Interviewer: What is the target here?

Designer: It is FeoA, a small protein associated with ferrous iron transport in bacteria, here from Eubacteriales. The sequence may be only one domain of it.

Interviewer: These are the sequences, each numbered straight along its chain.
Target: MSLNKVEKGKYYKIKSVPDMDILKSLGVRENDTVFKKHTYIWGGPTLLEIDSREIAISNAIASSISVEESEVA
Starting design, a nanobody: QVQLQESGGGLVQAGGSLRLSCAASGRTSSIDSFGWFRQAPGTEREFVAAIRRSTGSTYYADSVKGRFTISIDKAKNTVYLQMNSLKPEDTAVYYCAAEDRLYDGIDEIYWGQGTQVTVSS

The predicted pose of the binder on its target:
């Protein structure tokens, strides 16, 4: 499932990402876990929590990231 | 590496005014916008106002339009929220936020610690 379409307030395991070094450096890479936040932010439709950082990702980029729901935090 | 510090909260009667300040420090050169959010007990944090640093463009939640004004002093890296005609429903912890542009379509969000605003009837 693409990251931009999944429910907020849950943890997700990353299955695939586009080849973007900035995503890897932020911890958005295959087999890492992210939390999709409840709160919208004015600068992006997808707000993630990654290791205490809050990262807003555009719809276009989020749609290219494949995830599955994670059973753990 | 961006720190945000809110101030100016307090107790005010309905119909009154408060001015909130948020001073940004640290590596602020790539910050694209600032905003104010608020959260009352038992609710989700909600958007209040935002300002784009480069253009001065402002955005407001419908519930505060006409009553609140966001502004920025670029020289001091300080954003303000002027709150007029306050109502009891404006009671909340107000958070300053900064959107740091890392890449086209990818921003990092920094939050302040919050300042309490209480509006009594």
């Amino acid at each position: 499932m693409s990251l931009n379409k999944v429910e907020k307030g849950k943890y997700y395991k990353i299955k695939s990402v586009p080849d973007m070094d900035i995503l890897k450096s932020l911890g958005v890479r295959e087999n890492d876990t992210v939390f999709k936040k409840h709160t919208y932010i004015w600068g992006g439709p997808t707000l993630l929590e990654i290791d205490s950082r809050e990262i807003a990702i555009s719809n276009a980029i989020a749609s290219s990231i494949s995830v599955e729901e994670s059973e753990v935090a | 590496q961006v720190q945000l510090q809110e101030s100016g909260g307090g107790l005010v009667q309905a119909g009154g005014s408060l001015r909130l300040s948020c001073a940004a420090s640290g590596r602020t050169s790539s910050i694209d916008s600032f905003g104010w959010f608020r959260q009352a007990p038992g609710t989700e944090r909600e958007f209040v106002a935002a300002i784009r640093r480069s253009t001065g463009s402002t955005y407001y939640a419908d519930s505060v339009k006409g009553r609140f004004t966001i502004s920025i002093d670029k020289a001091k890296n300080t954003v303000y929220l002027q709150m007029n005609s306050l109502k009891p429903e404006d009671t909340a912890v107000y958070y300053c936020a900064a959107e740091d542009r890392l890449y086209d379509g990818i921003d990092e969000i920094y939050w302040g610690q919050g300042t309490q605003v209480t509006v009594s009837s």
Where does the nanobody sit?

Designer: On a largely greasy face of the target. W42 stands in a loop beside Y40 and I41. M20, I22, L23, L26 and I61 form a hydrophobic patch, and the strand from R53 to I57 runs on into S58. The binder's CDR3 lies along that strand, with backbone H-bonds from G105 to S58, D107 to A56 and I109 to E54. Its S33, F37, F47, A50, A97 and E99 gather around W42.

Interviewer: How solid is this picture?

Designer: All of it, structures and outcomes alike, is computed by a structure prediction model, and no experiment has tested it.

Interviewer: The first mutation is D104S, in CDR3. What happens?

Designer: It is expected to be a far weaker binder, so the starting design remains the incumbent. D104 only grazes the target's I61, and with serine the model can't settle on a way for the two proteins to dock. So slight a contact doesn't explain so large a loss.

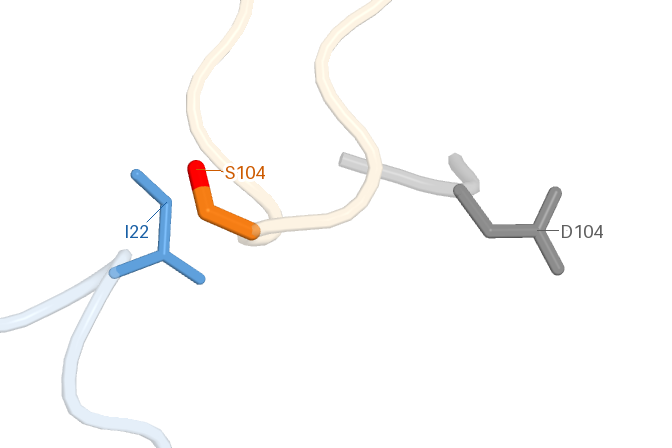
D104S laid onto the earlier design's pose, with the old side chain gray, the new one orange and the target's I22 blue. These views use one predicted model apiece and draw its polar contacts as dashes; a bond that most other predictions lack is treated as absent in the text.

Interviewer: Next door is Y103. What does Y103A do?

Designer: This design scores far below the incumbent, which stays. Y103 lies against the target's M20 and I22, and the alanine version has no trustworthy docking. The likely reason is that alanine is too small to replace the broad aromatic contact.

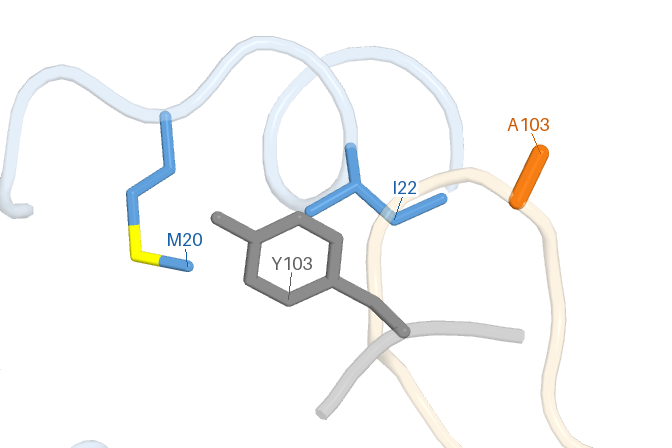
Y103A laid onto the earlier design's pose, with the target's M20 and I22.

Interviewer: Then E108W, which swaps an acid for a large aromatic.

Designer: It is predicted to impair binding severely, and the incumbent is kept. E108 forms a salt bridge with the target's R53 and also touches I55. With tryptophan the predicted complex is no longer reliable, perhaps because the negative charge that answers R53 is gone.

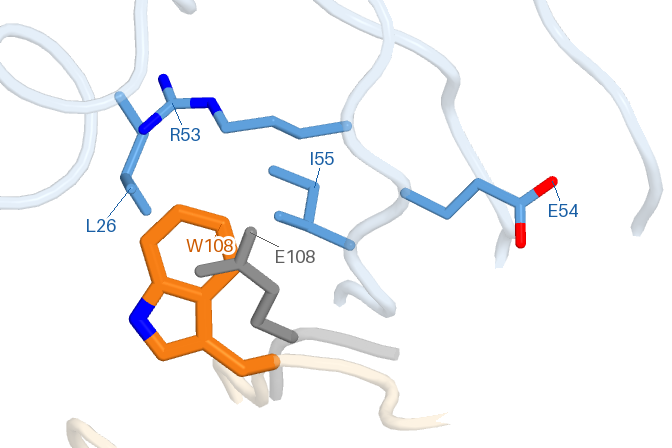
E108W near the target's L26, R53, E54 and I55.

Interviewer: What about D107H, in the stretch that runs along the target's strand?

Designer: It scores above the incumbent and is carried forward, so later designs all contain H107. The backbone H-bond to the target's A56 is there before and after, and no new side-chain contact appears. The contacts therefore leave the gain unexplained.

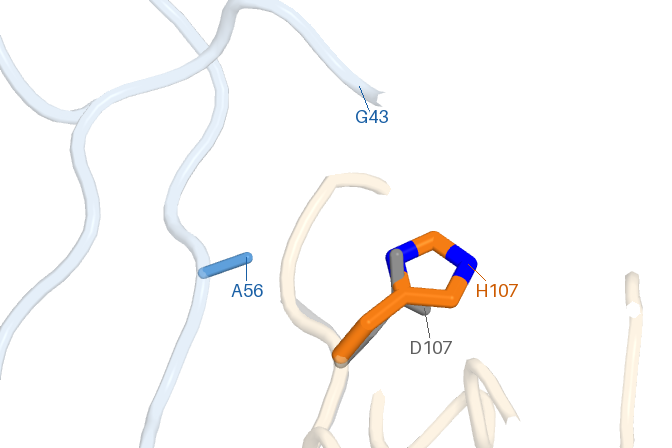
D107H near the target's G43 and A56.

Interviewer: On that new background, G105W puts a big side chain where there was none.

Designer: Binding is predicted to be far weaker, and the incumbent stands. G105 gives a backbone H-bond to the target's S58. With tryptophan the model finds no dependable docking, and the sheer bulk added at this close contact is a plausible cause.

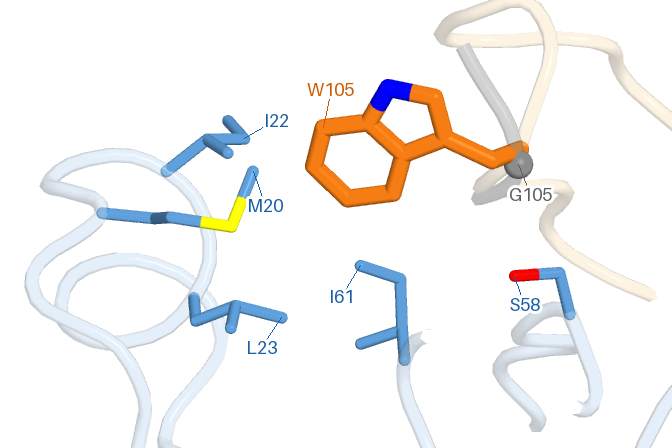
G105W near the target's M20, I22, L23, S58 and I61.

Interviewer: I106 is the neighbor. How does I106Y fare?

Designer: Far below the incumbent, so it is dropped. I106 nestles among the target's I22, L23 and I61. Tyrosine is larger and carries a polar hydroxyl, which may suit that greasy patch poorly; the placement of the whole complex becomes uncertain.

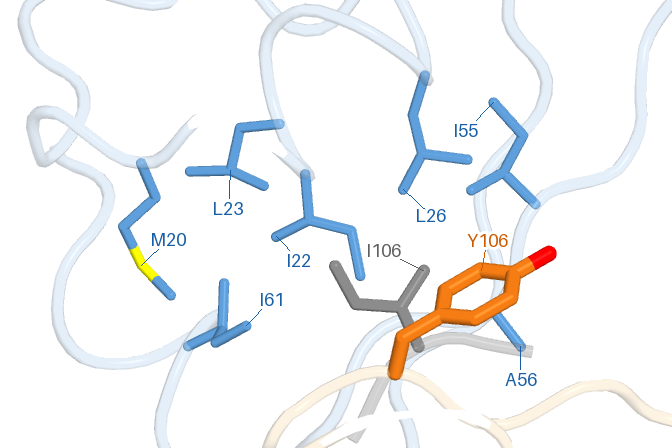
I106Y near the target's M20, I22, L23, L26, I55, A56 and I61.

Interviewer: And I106M, which stays hydrophobic?

Designer: It is expected to be a weaker binder, though the loss is smaller than with tyrosine, and the incumbent stays. Methionine keeps I22, L23 and I61 and adds I57 on the target. More contacts don't mean a better score here; methionine's longer, more flexible side chain may fit less well.

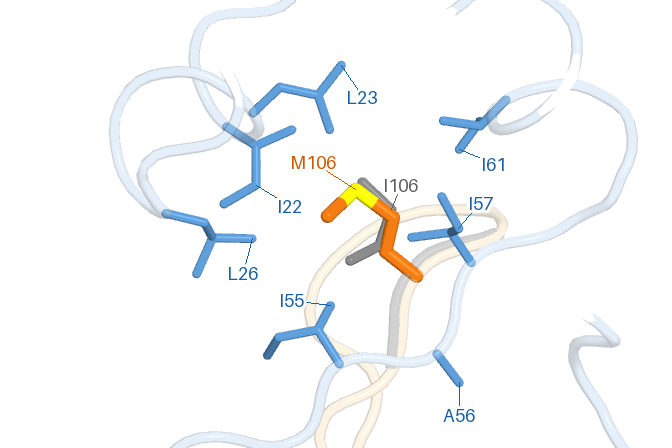
I106M near the target's I22, L23, L26, I55, A56, I57 and I61.

Interviewer: I106G removes the side chain altogether.

Designer: That is predicted to impair binding badly, and the design is set aside. Glycine has nothing to offer I22, L23 and I61, and the docking is no longer predicted with any certainty. Losing that hydrophobic contact is the probable reason.

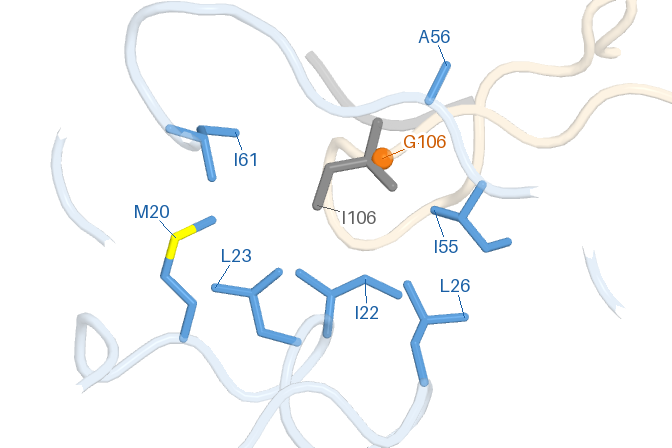
I106G laid onto the earlier design's pose, with the target's M20, I22, L23, L26, I55, A56 and I61.

Interviewer: Over to CDR1 and S33W, a tryptophan facing the target's own W42.

Designer: The design scores below the incumbent, which is retained. S33 rests against W42, but the new tryptophan holds no lasting contact with the target. F47 also loses I41, and A97 loses W42. The larger side chain probably disturbs a spot that suits a small one.

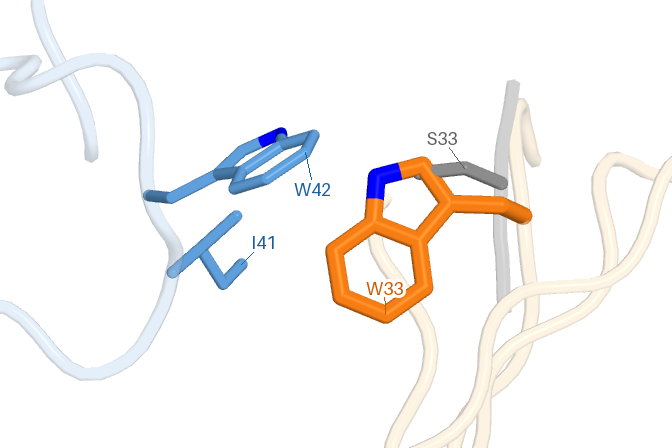
S33W near the target's I41 and W42.

Interviewer: L102Q makes a greasy CDR3 position polar. Does it matter?

Designer: Yes, it is expected to be a much weaker binder, and the incumbent remains. L102 sits against the target's L26. Glutamine still reaches L26 and touches I22 as well, so contact isn't lost. A polar side chain against hydrophobic neighbors is the likelier problem.

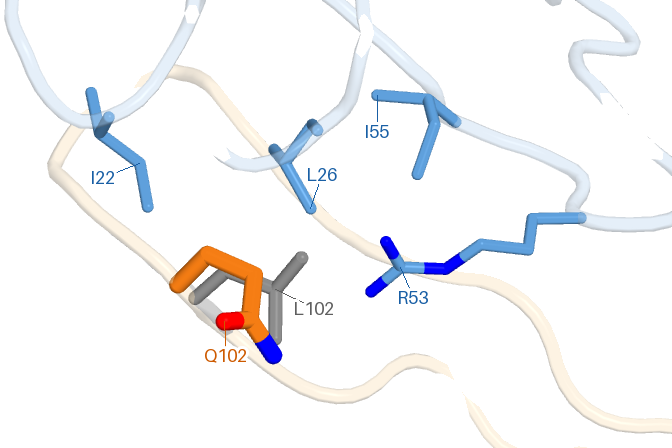
L102Q near the target's I22, L26, R53 and I55.

Interviewer: G105A is about the smallest change possible at that glycine.

Designer: Even so, it scores far below the incumbent and goes no further. The backbone H-bond from G105 to the target's S58 can't be relied on once alanine is there, because the docking itself is in doubt. Even one methyl group may be too much at this position.

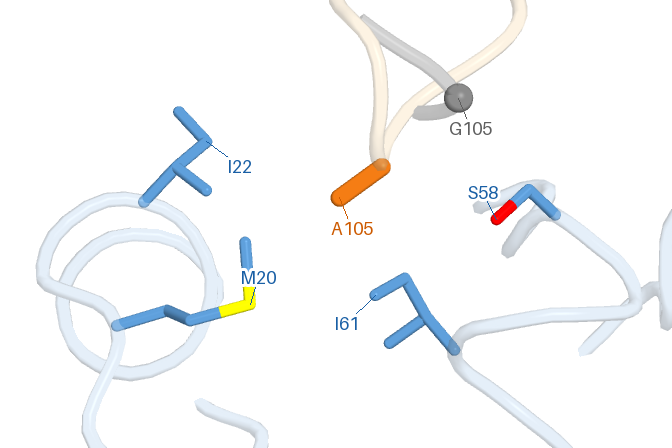
G105A near the target's M20, I22, S58 and I61.

Interviewer: And G105T, a little larger and partly polar?

Designer: Binding is again predicted to be far weaker, with no change of incumbent. As with alanine, the model has no firm placement for the complex. Threonine's hydroxyl brings no visible rescue, which fits the idea that size is what hurts.

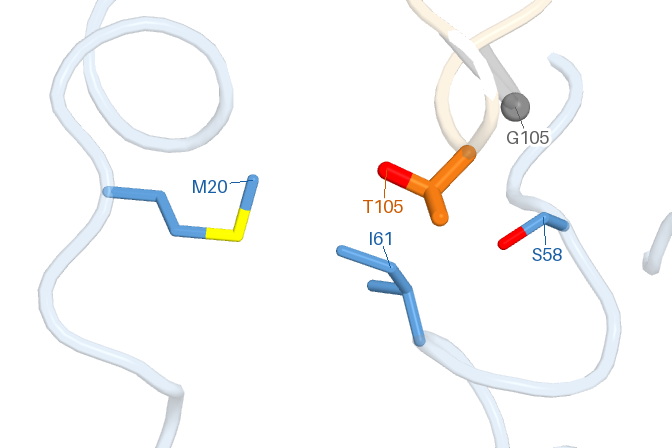
G105T near the target's M20, S58 and I61.

Interviewer: E108I trades the acid for a hydrophobic residue. What is the result?

Designer: It is predicted to impair binding, though not as drastically as tryptophan did there, and the incumbent is kept. Isoleucine still touches the target's I55 but loses both the contact and the salt bridge with R53. The missing charge is the probable cost.

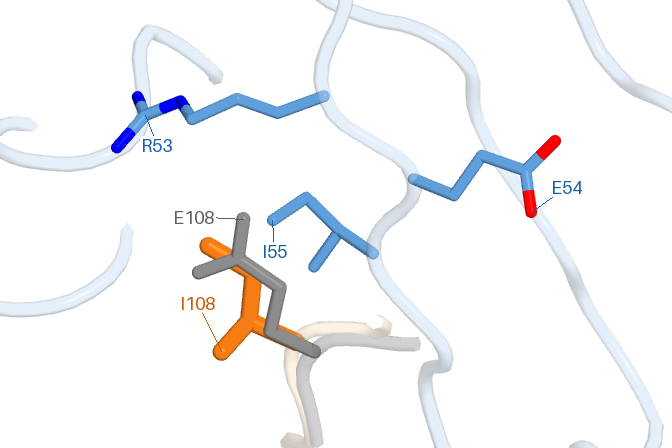
E108I near the target's R53, E54 and I55.

Interviewer: E108W comes up a second time, now with H107 in place. Does the background change the answer?

Designer: No, the design still scores far below the incumbent, which holds its place. The salt bridge from E108 to the target's R53 has no counterpart in tryptophan, and the docking is once more unsettled. H107 doesn't compensate.

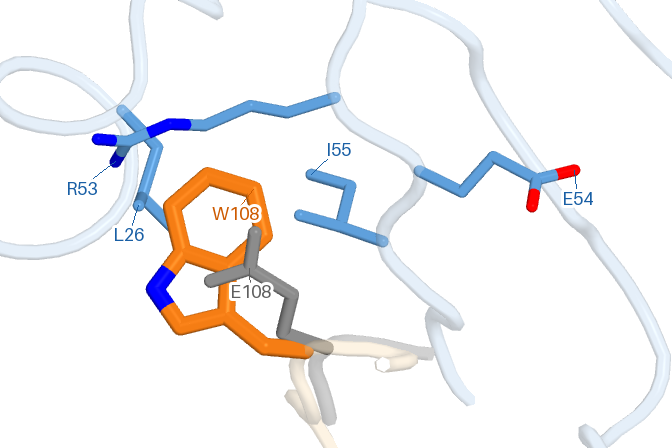
E108W on the H107 background, near the target's L26, R53, E54 and I55.

Interviewer: I106R puts a positive charge into the hydrophobic patch.

Designer: It is expected to be a far weaker binder, so it isn't kept. Where I106 meets I22, L23 and I61, arginine yields no believable complex. A charged side chain is probably costly to bury among those greasy target residues.

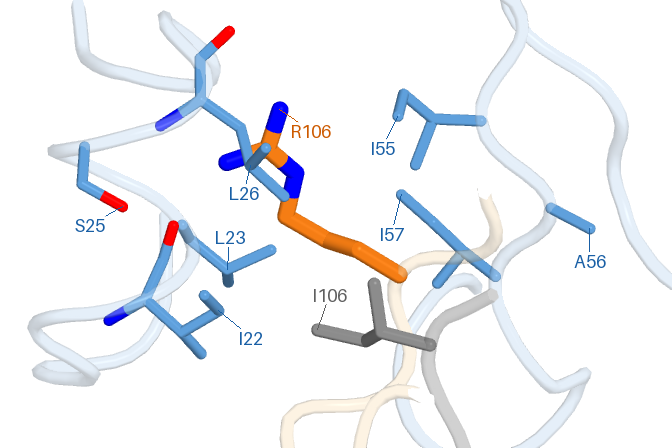
I106R laid onto the earlier design's pose, with the target's I22, L23, S25, L26, I55, A56 and I57.

Interviewer: E99R reverses a charge beside the target's W42. How does it do?

Designer: It is predicted to improve binding and becomes the incumbent, joining D107H. E99 only rests against W42. R99 keeps that contact, and its side chain adds an H-bond to W42's backbone. That extra bond is a reasonable explanation for the gain.

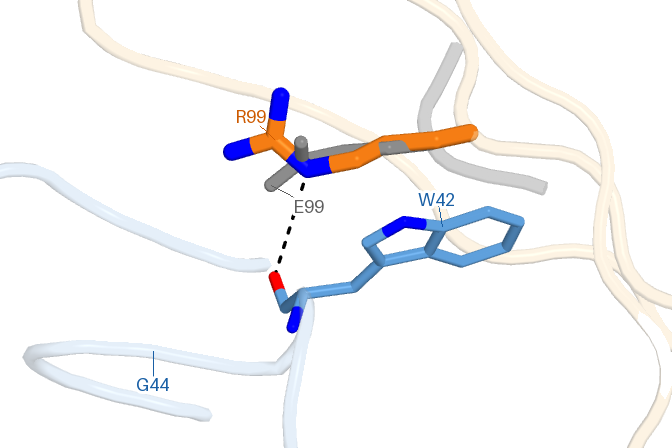
E99R near the target's W42 and G44.

Interviewer: I109G strips a side chain near the end of CDR3.

Designer: This one scores far below the incumbent, which stays. The backbone H-bond to the target's E54 survives, but the side chain's contact with E54 is gone, and E108 no longer rests against R53. The backbone bond alone evidently isn't enough in the model; the lost side chain probably matters.

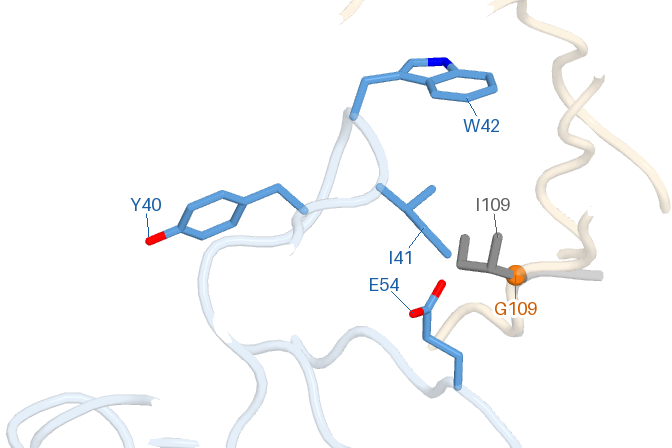
I109G near the target's Y40, I41, W42 and E54.

Interviewer: And G105L, another hydrophobic option at the glycine?

Designer: Binding is predicted to be much weaker, and the incumbent is unchanged. Yet the backbone H-bond to S58 persists, leucine touches S58, and I106 gains I57. The contacts don't account for the drop, though crowding by the added side chain would fit.

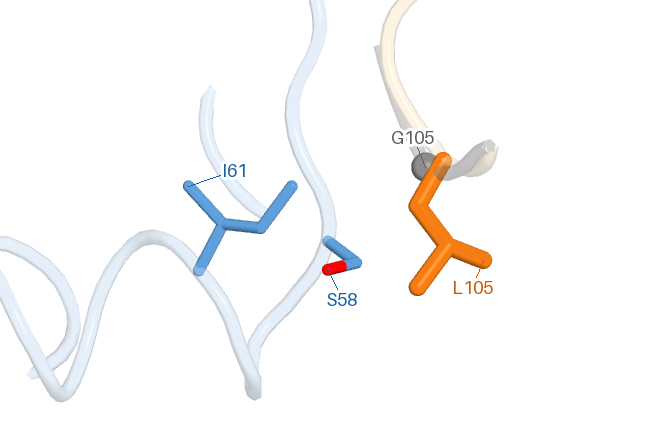
G105L near the target's S58 and I61.

Interviewer: So which design finishes on top?

Designer: The starting nanobody with E99R + D107H. It is predicted to be a far stronger binder than the start, and its modelled interface is confident.
Final design: QVQLQESGGGLVQAGGSLRLSCAASGRTSSIDSFGWFRQAPGTEREFVAAIRRSTGSTYYADSVKGRFTISIDKAKNTVYLQMNSLKPEDTAVYYCAARDRLYDGIHEIYWGQGTQVTVSS

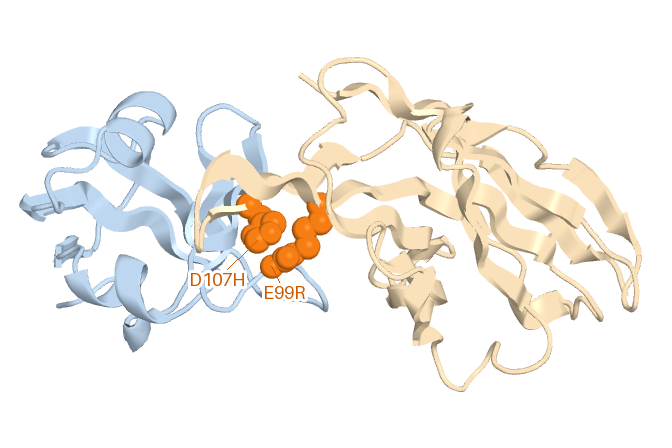
The whole final complex, with the target pale blue, the binder pale orange and the side chains that differ from the start as orange spheres.

Interviewer: What does this target want from a binder?

Designer: The predictions favor a CDR3 that runs along the strand, with hydrophobic side chains over the greasy patch. At 106, isoleucine beats tyrosine, methionine, glycine and arginine. Leucine at 102 is favored over glutamine, and the aromatic Y103 over alanine. Position 105 is best left as glycine, since alanine, threonine, leucine and tryptophan all do far worse.

Interviewer: And the charged and polar positions?

Designer: Keep an acid at 108 to face the target's R53; both hydrophobic replacements lose out. Arginine at 99 suits the W42 loop, while 33 favors small serine over tryptophan. I109 needs its side chain as well as its backbone bond. Histidine at 107 is preferred to aspartate, and aspartate at 104 to serine, but the contacts explain neither. Above all, avoid polar or charged groups in the greasy patch and bulk at 105, and don't take a longer list of contacts as proof of a better design.